# Mutating a nanobody against a DUF4019 domain-containing protein

The target is a DUF4019 domain-containing protein from Burkholderiaceae.

Target sequence: MKKRWGAFALMSIAVVSYAQPAPSLTREQQAGLDKQDHDIAQMADVIVKMIDQNKTGEVWDAGSAVAKKVITREDFVNKVTHDRAALGTAAMRMPMGVKHLHFDGTGNMPAGWFMSVSFDTQFSQARQSAREVVTFVLDPDRVWRFAGYSVR

Starting nanobody, numbered sequentially rather than by an antibody scheme: QLQLQESGPGLVKPSETLSLTCTVSGGSSGSYYYLYSWIRQPPGKGLEWIGHIRRSGYTYYNPSLENRVTISVDTSKNQFSLKLSSVTAADTAVYYCARIDNDYDPDGYSYYRGQGTLVTVSS

Folding the sequences together gives this model.
């Protein structure tokens, strides 16, 4: 069966939202999530800016071993370059939020904890905003590392 | 039905502080994960994101503006506000308030924007 990295990036949007009945979180839990979401969004901003600068291979190099098992450096660079080819340059990005996801390994996604950051991005050659998604995985050393990028 | 409405002065003098309020009515208001946003569009130019705030008061600012921007929320009035200090003619724009709902939808968020209000910075 072919590697499913494109499906991985799309599925990173999907499976589990931490939207909860109000108000299920303590104030300390909310502050922790605010900080975590802010930090991961800043990491995602760095990632998309590196891709804008054609440093897509360097993004892959810094990525999680989880991601590297399912896509080669060459395939990742070629797919991102292809998906971006008709869009032109990024003019404005608005962060749209952070989703927290858990996969048990039974689907097309590796088991683990993931976060995805979405942007609504105006590209110079696109008539409408496109959705960029940057995905991170929690590695065994408890560091969040790059795991995927999509634009559509 | 959710509605967002911008209010505030349409004319601001250079070096003064631009101040706007967004009143949120209708719809669900209780989710911790909603992002309340300010966006602007200068005449003839693209949209520029200013910042977000959560109900908790936690803020996210565009780095290009963060030294001049304060966004605050008053949950008792269902309002959030923008203050932009030391304005110049470059701050003339249509200002929009918005809400982003980060919900269960695998592909999505829902995005709700007000009608916008023009603020002119002029002597």
């Amino acid at each position: 069966m072919k590697k499913r990295w494109g499906a991985f990036a799309l599925m990173s949007i999907a499976v589990v939202s931490y939207a909860q009945p109000a108000p299920s979180l303590t104030r300390e839990q909310q502050a922790g999530l605010d900080k975590q979401d802010h930090d991961i969004a800043q990491m995602a901003d760095v990632i998309v800016k590196m891709i804008d600068q054609n440093k897509t291979g360097e993004v892959w190099d810094a990525g999680s071993a989880v991601a590297k098992k399912v896509i080669t450096r060459e395939d990742f660079v070629n797919k991102v370059t292809h998906d971006r080819a008709a869009l032109g340059t990024a003019a404005m990005r608005m962060p749209m939020g952070v989703k927290h996801l858990h996969f048990d390994g039974t689907g097309n996604m590796p088991a683990g904890w993931f976060m995805s950051v979405s942007f609504d991005t105006q590209f110079s050659q696109a008539r409408q905003s496109a959705r960029e998604v940057v995905t991170f995985v929690l590695d065994p050393d408890r560091v969040w590392r790059f795991a995927g990028y999509s634009v559509r | 039905q959710l509605q967002l409405q911008e209010s505030g002065p349409g004319l601001v003098k250079p070096s003064e502080t631009l101040s706007l309020t967004c009143t949120v009515s209708g719809g669900s208001s209780g989710s911790y994960y909603y992002l309340y946003s300010w966006i602007r569009q200068p005449p003839g130019k693209g949209l520029e994101w200013i910042g977000h705030i959560r109900r908790s008061g936690y803020t996210y600012y565009n780095p290009s503006l963060e030294n001049r921007v304060t966004i605050s929320v008053d949950t008792s009035k269902n309002q959030f506000s923008l203050k932009l200090s030391s304005v110049t003619a470059a701050d003339t724009a249509v200002y929009y308030c918005a809400r982003i709902d980060n919900d269960y939808d695998p592909d999505g968020y829902s995005y709700y924007r007000g009608q916008g209000t023009l603020v002119t910075v002029s002597s």

The structures and the effect of each mutation are inferred by computation, not measured.

## Mutant 1: Y32S+N102I

Y32S+N102I is predicted to leave the nanobody less able to bind the target. In CDR1, Tyr32 lies against target Leu25, Gln30 and Asp34 and hydrogen-bonds to the latter two, whereas serine makes no lasting contact. In CDR3, Ile102 keeps the asparagine's contact with target Lys99 and adds Gly97. The pose also shifts, and neither mutation can be blamed alone.

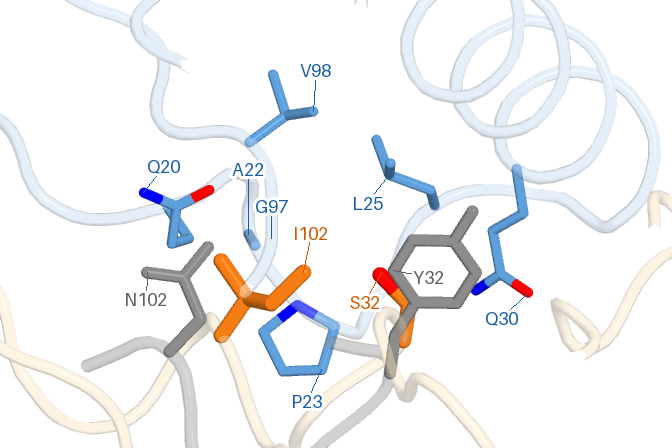
Y32S+N102I near target Leu25, Gln30, Gly97 and Val98, with old side chains gray, new ones orange and target residues blue. Only one of the repeated predictions is pictured each time, with dashes for its possible hydrogen bonds; the discussion ignores those that don't recur across predictions.

## Mutant 2: Y32T

The binder bearing Y32T is expected to hold the target about as well as the parent sequence, which remains the starting design. Threonine touches and hydrogen-bonds to target Gln30 only. New contacts nearby, including binder Tyr33 against target Leu33, may compensate for the missing ring.

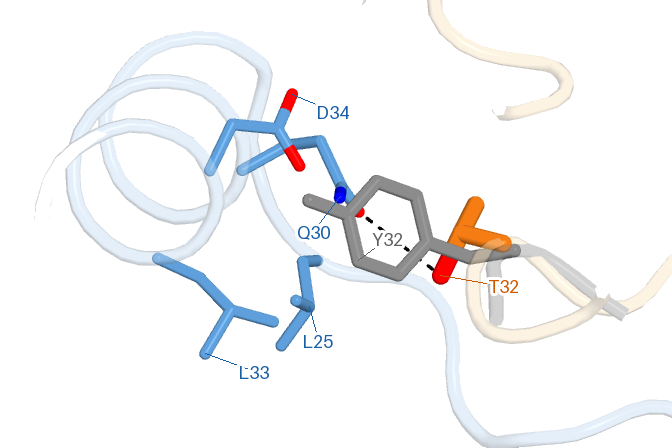
Y32T beside target Leu25, Gln30, Leu33 and Asp34.

## Mutant 3: Y58K

Y58K greatly hinders predicted binding. In CDR2, Tyr58 rests on Asp34 and His38 of a target helix. The mutant cannot be placed reliably, so its contacts are unknown, but a flexible, charged lysine probably cannot replace the ring's flat packing surface.

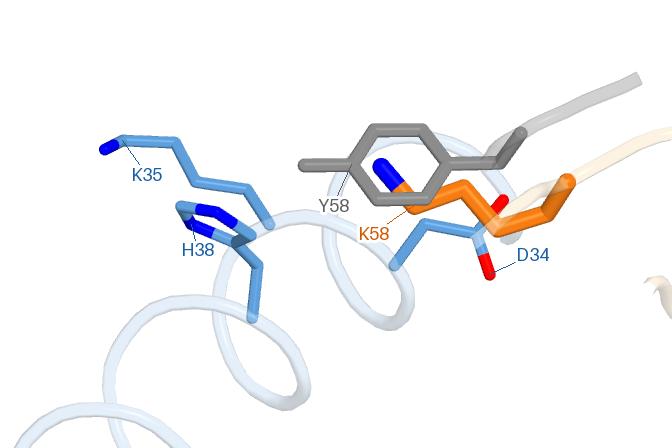
Y58K with target Asp34, Lys35 and His38.

## Mutant 4: D103R

The mutation under evaluation is D103R, and the result is modelled to bind about as tightly as the parent sequence. CDR3 Asp103 hydrogen-bonds to target Lys99 through its backbone, while arginine makes no persistent contact. That bond appears dispensable here.

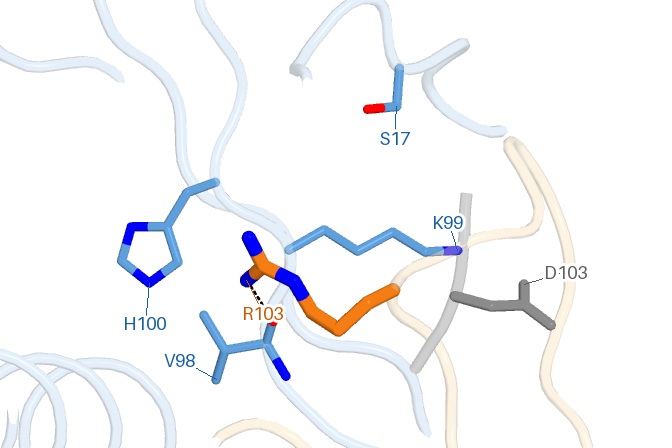
D103R near target Val98, Lys99 and His100.

## Mutant 5: Y32R

Y32R is predicted to leave the nanobody about as able to bind as before. Arginine trades the tyrosine's hydrogen bonds for salt bridges to target Asp34 and Asp37, while binder Arg54 loses its bridge to Asp34. The arginines may be competing for one acidic patch, with no net gain.

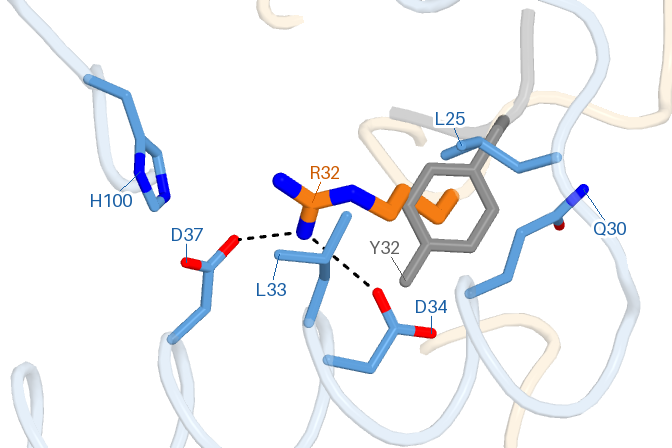
Y32R beside target Gln30, Leu33, Asp34 and Asp37.

## Mutant 6: G108D

The binder bearing G108D is expected to stick about as well as the parent sequence. The backbone of CDR3 Gly108 hydrogen-bonds to target Lys99. Aspartate gives up that bond and only grazes target Arg131, an exchange this loop seems to tolerate.

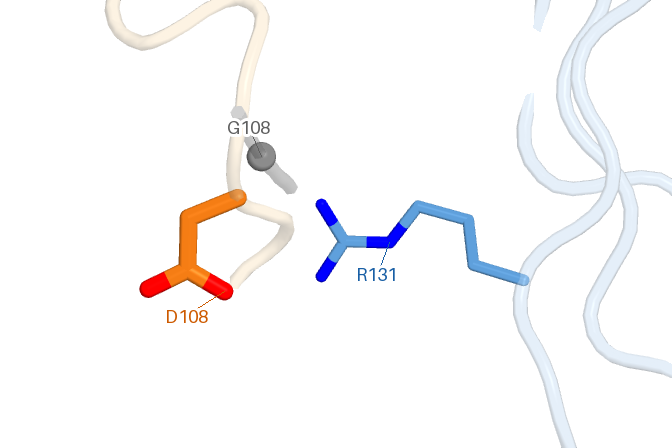
G108D near target Arg131.

## Mutant 7: I100W

For this binder, I100W severely impairs computed binding. CDR3 Ile100 sits against Met94 and Met96 on a target strand, and the mutant has no dependable pose. Tryptophan is also hydrophobic, so its bulk is the likelier problem.

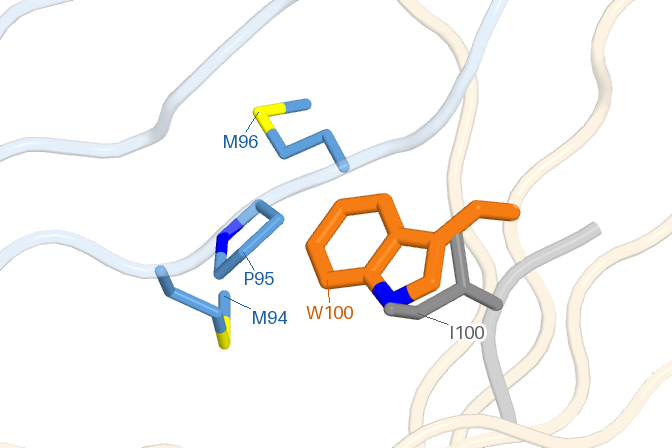
I100W with target Met94, Pro95 and Met96.

## Mutant 8: Y109I

With Y109I, the resulting binder is predicted to be about as tight as the parent sequence. CDR3 Tyr109 contacts target Met96 and Arg131, while isoleucine contacts Met96 and Lys99. Hydrophobic cover for the methionine may matter more than the ring itself.

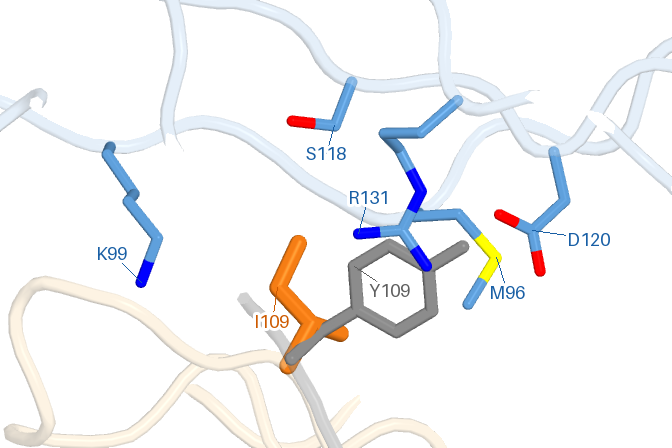
Y109I among target Met96, Lys99, Ser118 and Arg131.

## Mutant 9: S29T+D105Y

S29T+D105Y is predicted to leave the nanobody better able to bind, and this mutant becomes the parent sequence. CDR1 position 29 has no stable contact before or after, and CDR3 position 105 keeps its backbone hydrogen bond to target Lys99.

Elsewhere, binder Leu35, His52 and Arg54 gain packing against target Met96, Pro95 and Asp34, respectively, while binder Tyr32 loses its hydrogen bonds. The benefit may be indirect and cannot be assigned to either mutation from this result.

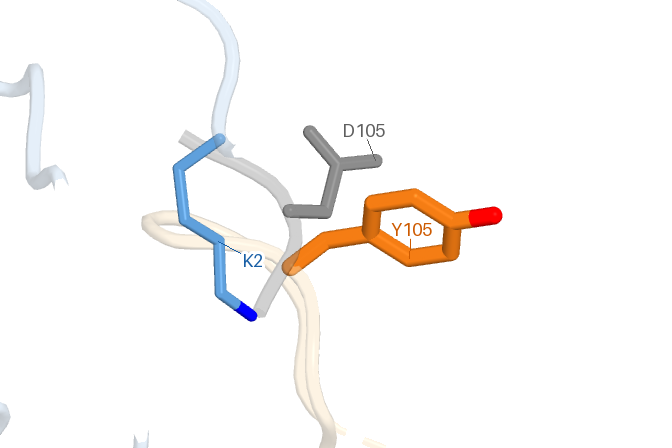
D105Y with target Lys2.

## Mutant 10: R54Y

The binder bearing R54Y is expected to hold the target less well than the parent sequence. At this CDR2 position, both side chains lie against target Asp34, Asp37 and His38, but only arginine forms a salt bridge to Asp34. Positive charge probably suits this acidic stretch of helix.

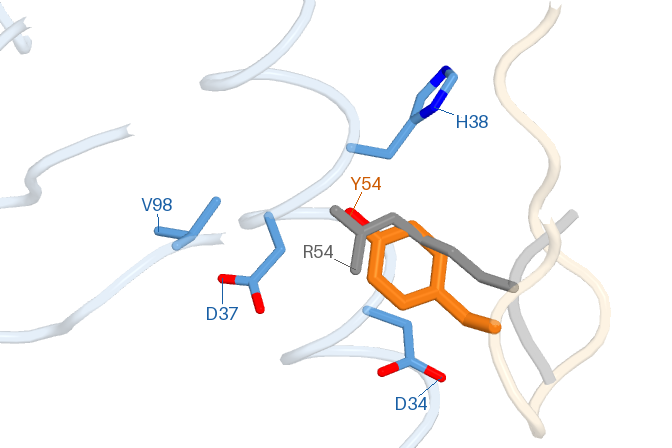
R54Y facing target Asp34, Asp37 and His38.

## Mutant 11: Y33R

Y33R helps predicted binding and joins S29T+D105Y in the parent sequence. CDR1 Tyr33 contacts target Gln20, whereas arginine merely brushes target Lys99. Binder Tyr109 gains a hydrogen bond to target Ser118, but the contacts do not clearly explain the improvement.

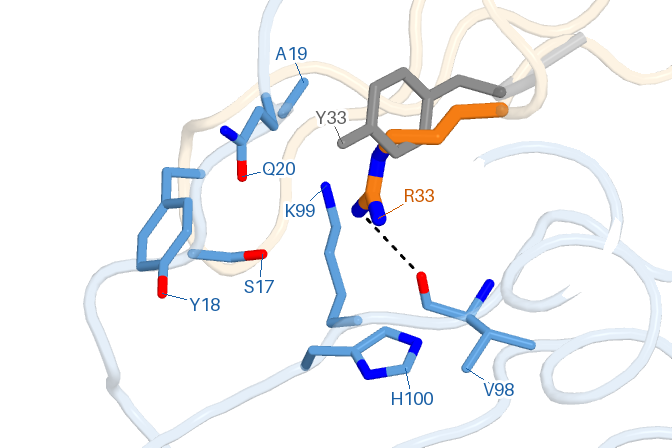
Y33R near target Gln20, Val98 and Lys99.

## Mutant 12: R54Y

R54Y is evaluated in the new background, and the modelled binder is looser than the parent sequence. Tyrosine again keeps the packing without the salt bridge. Binder Arg33 now pairs with target Asp34 and Asp37, but binder Tyr32 loses its hold on that helix. Charge supplied from another position apparently does not replace Arg54.

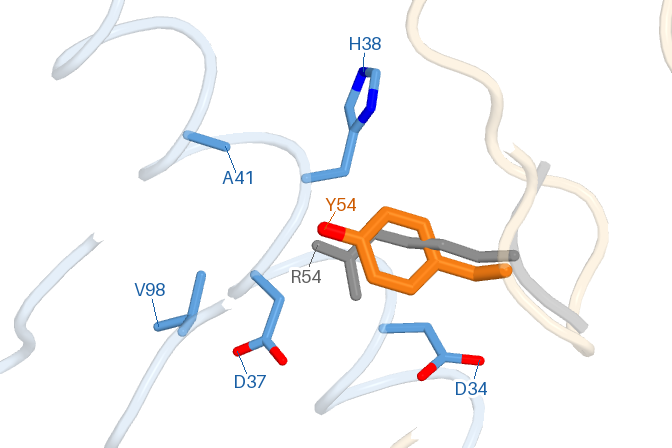
R54Y beside target Asp34, Asp37, His38 and Ala41.

## Mutant 13: R54Y+P106D

R54Y+P106D is predicted to leave the nanobody less able to bind. Binder position 54 again loses its salt bridge, and Tyr32 its helix contacts. In CDR3, Pro106 rests on target Val15 and Val16, while aspartate finds no steady partner. Because R54Y is unfavorable alone, the effect of P106D remains uncertain.

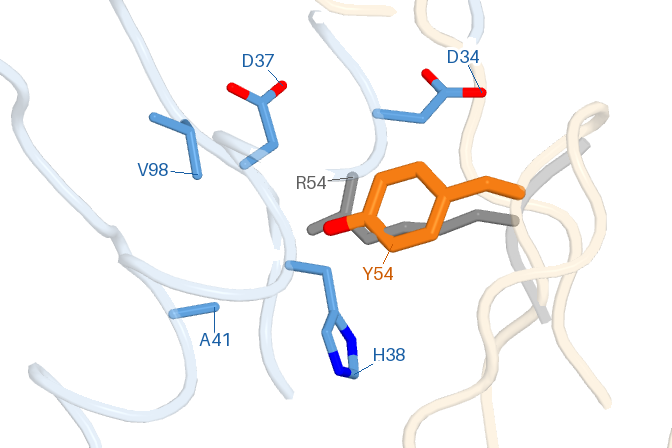
R54Y in the double mutant, with target Asp34, Asp37 and His38.

## Mutant 14: Y32E+Y58N

The binder bearing Y32E+Y58N is expected to stick far less well than the parent sequence. Binder Tyr32 covers target Gln30, Leu33 and Asp34, and binder Tyr58 covers target Lys35 and His38. The mutant has no trustworthy pose. Glutamate may be repelled by the acidic helix, and removing the ring at 58 echoes Y58K, but these effects cannot be separated.

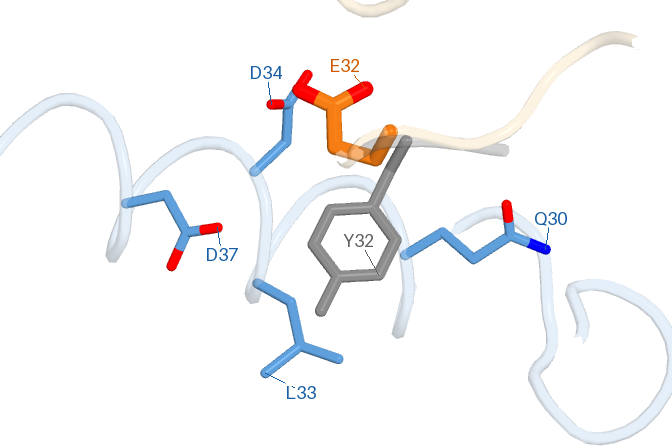
Y32E laid onto the parent's pose, near target Gln30, Leu33, Asp34 and Asp37.

## Mutant 15: G108D

In this background, G108D greatly hinders predicted binding. The backbone bond to target Lys99 is again lost, leaving only a glancing contact. This time binder Asn102 also loses its packing against that lysine, and binder Tyr32 leaves target Gln30. The mutation was neutral in the starting design, so the adopted changes may have made the loop more dependent on glycine's small size or flexibility.

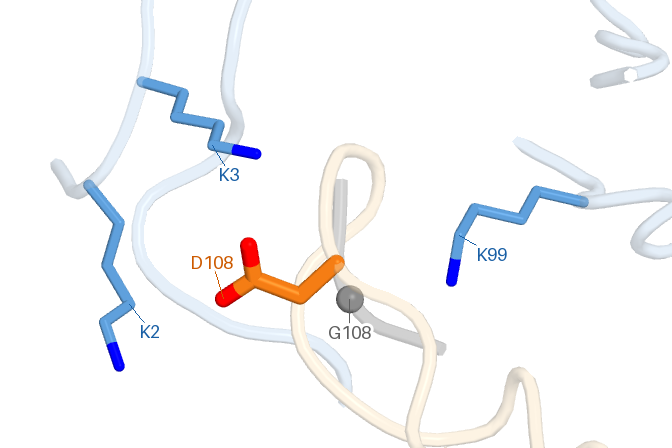
G108D with target Lys2, Lys3 and Lys99.

## Mutant 16: Y60S

With Y60S, the resulting binder is predicted to be tighter than the parent sequence, and the mutation is carried forward. CDR2 Tyr60 touches target Asp45 and Pro95 and hydrogen-bonds to the aspartate, while serine scarcely reaches target His38 and Gln42. Binder Ile39 and Tyr111 regain contact with target Met94, suggesting that the smaller residue lets this hydrophobic surface settle.

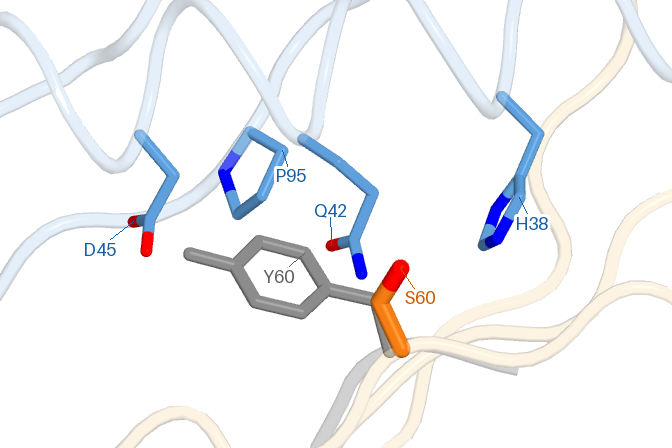
Y60S among target His38, Gln42, Asp45 and Pro95.

## Mutant 17: N102S

N102S is expected to leave the nanobody about as able to bind as before. Binder Asn102 hydrogen-bonds to target Lys99 and the Val98 backbone, and lies against the lysine. Serine loses the packing but keeps the Val98 bond and reaches Lys99 through its own backbone, which seems sufficient.

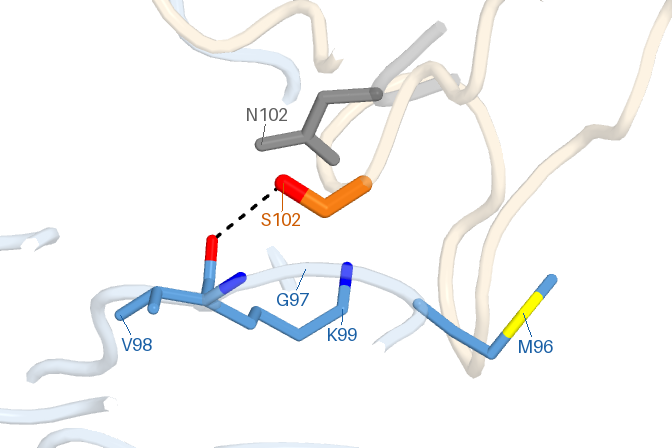
N102S along target Met96, Gly97, Val98 and Lys99.

## Mutant 18: Y105T

The binder bearing Y105T is predicted to hold the target about as well as the parent sequence. Threonine preserves the backbone hydrogen bond to target Lys99, as aspartate and tyrosine do. The earlier gain from S29T+D105Y therefore probably does not require an aromatic ring here.

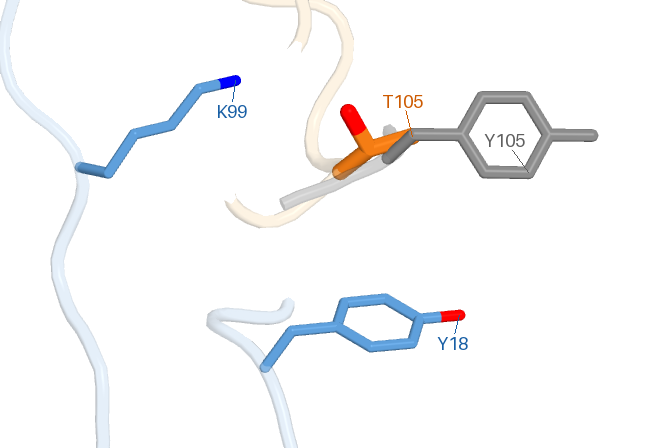
Y105T near target Tyr18 and Lys99.

## The resulting design

The best design carries S29T+Y33R+Y60S+D105Y. Its predicted binding is far better than that of the starting nanobody, and its interface is modelled with confidence.

Final sequence: QLQLQESGPGLVKPSETLSLTCTVSGGSTGSYRYLYSWIRQPPGKGLEWIGHIRRSGYTSYNPSLENRVTISVDTSKNQFSLKLSSVTAADTAVYYCARIDNDYYPDGYSYYRGQGTLVTVSS

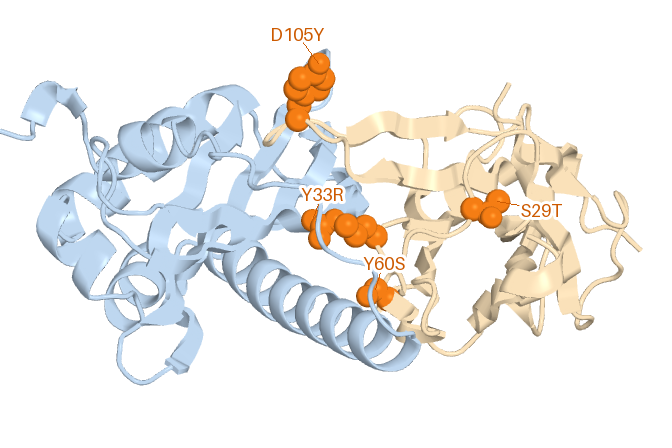
The whole final complex, with the target pale blue, the binder pale orange and side chains that differ from the start as orange spheres.

## What this target wants from a binder

Against the target helix bearing Asp34, Asp37 and His38, the predictions favor arginine at binder position 54 and tyrosine at 58. The arginine's general charge may matter more than its bridge to Asp34, which Y32R and N102S lose without cost. Binder position 32 is more permissive, accepting tyrosine, threonine or arginine.

Over target Met94, Pro95 and Met96, they favor a largely hydrophobic surface made of binder Leu35, Ile39, Trp49, His52, Ile100, Tyr109 and Tyr111. Of these, only 100 and 109 are varied: the first seems to need moderate size, and the second also accepts isoleucine. Nearby, a small serine is preferred to tyrosine at 60.

Around target Val98 and Lys99, they favor hydrogen bonds from the CDR3 backbone, a small polar residue at binder position 102 and glycine at 108. Arginine is preferred at 33, where it bonds to the target Val98 backbone in the final model.

The predictions argue against a bulky residue at 100, tyrosine at 54, loss of the ring at 58 and, in the improved background, aspartate at 108. As G108D shows, a mutation tolerated in one parent sequence needs checking again in the next.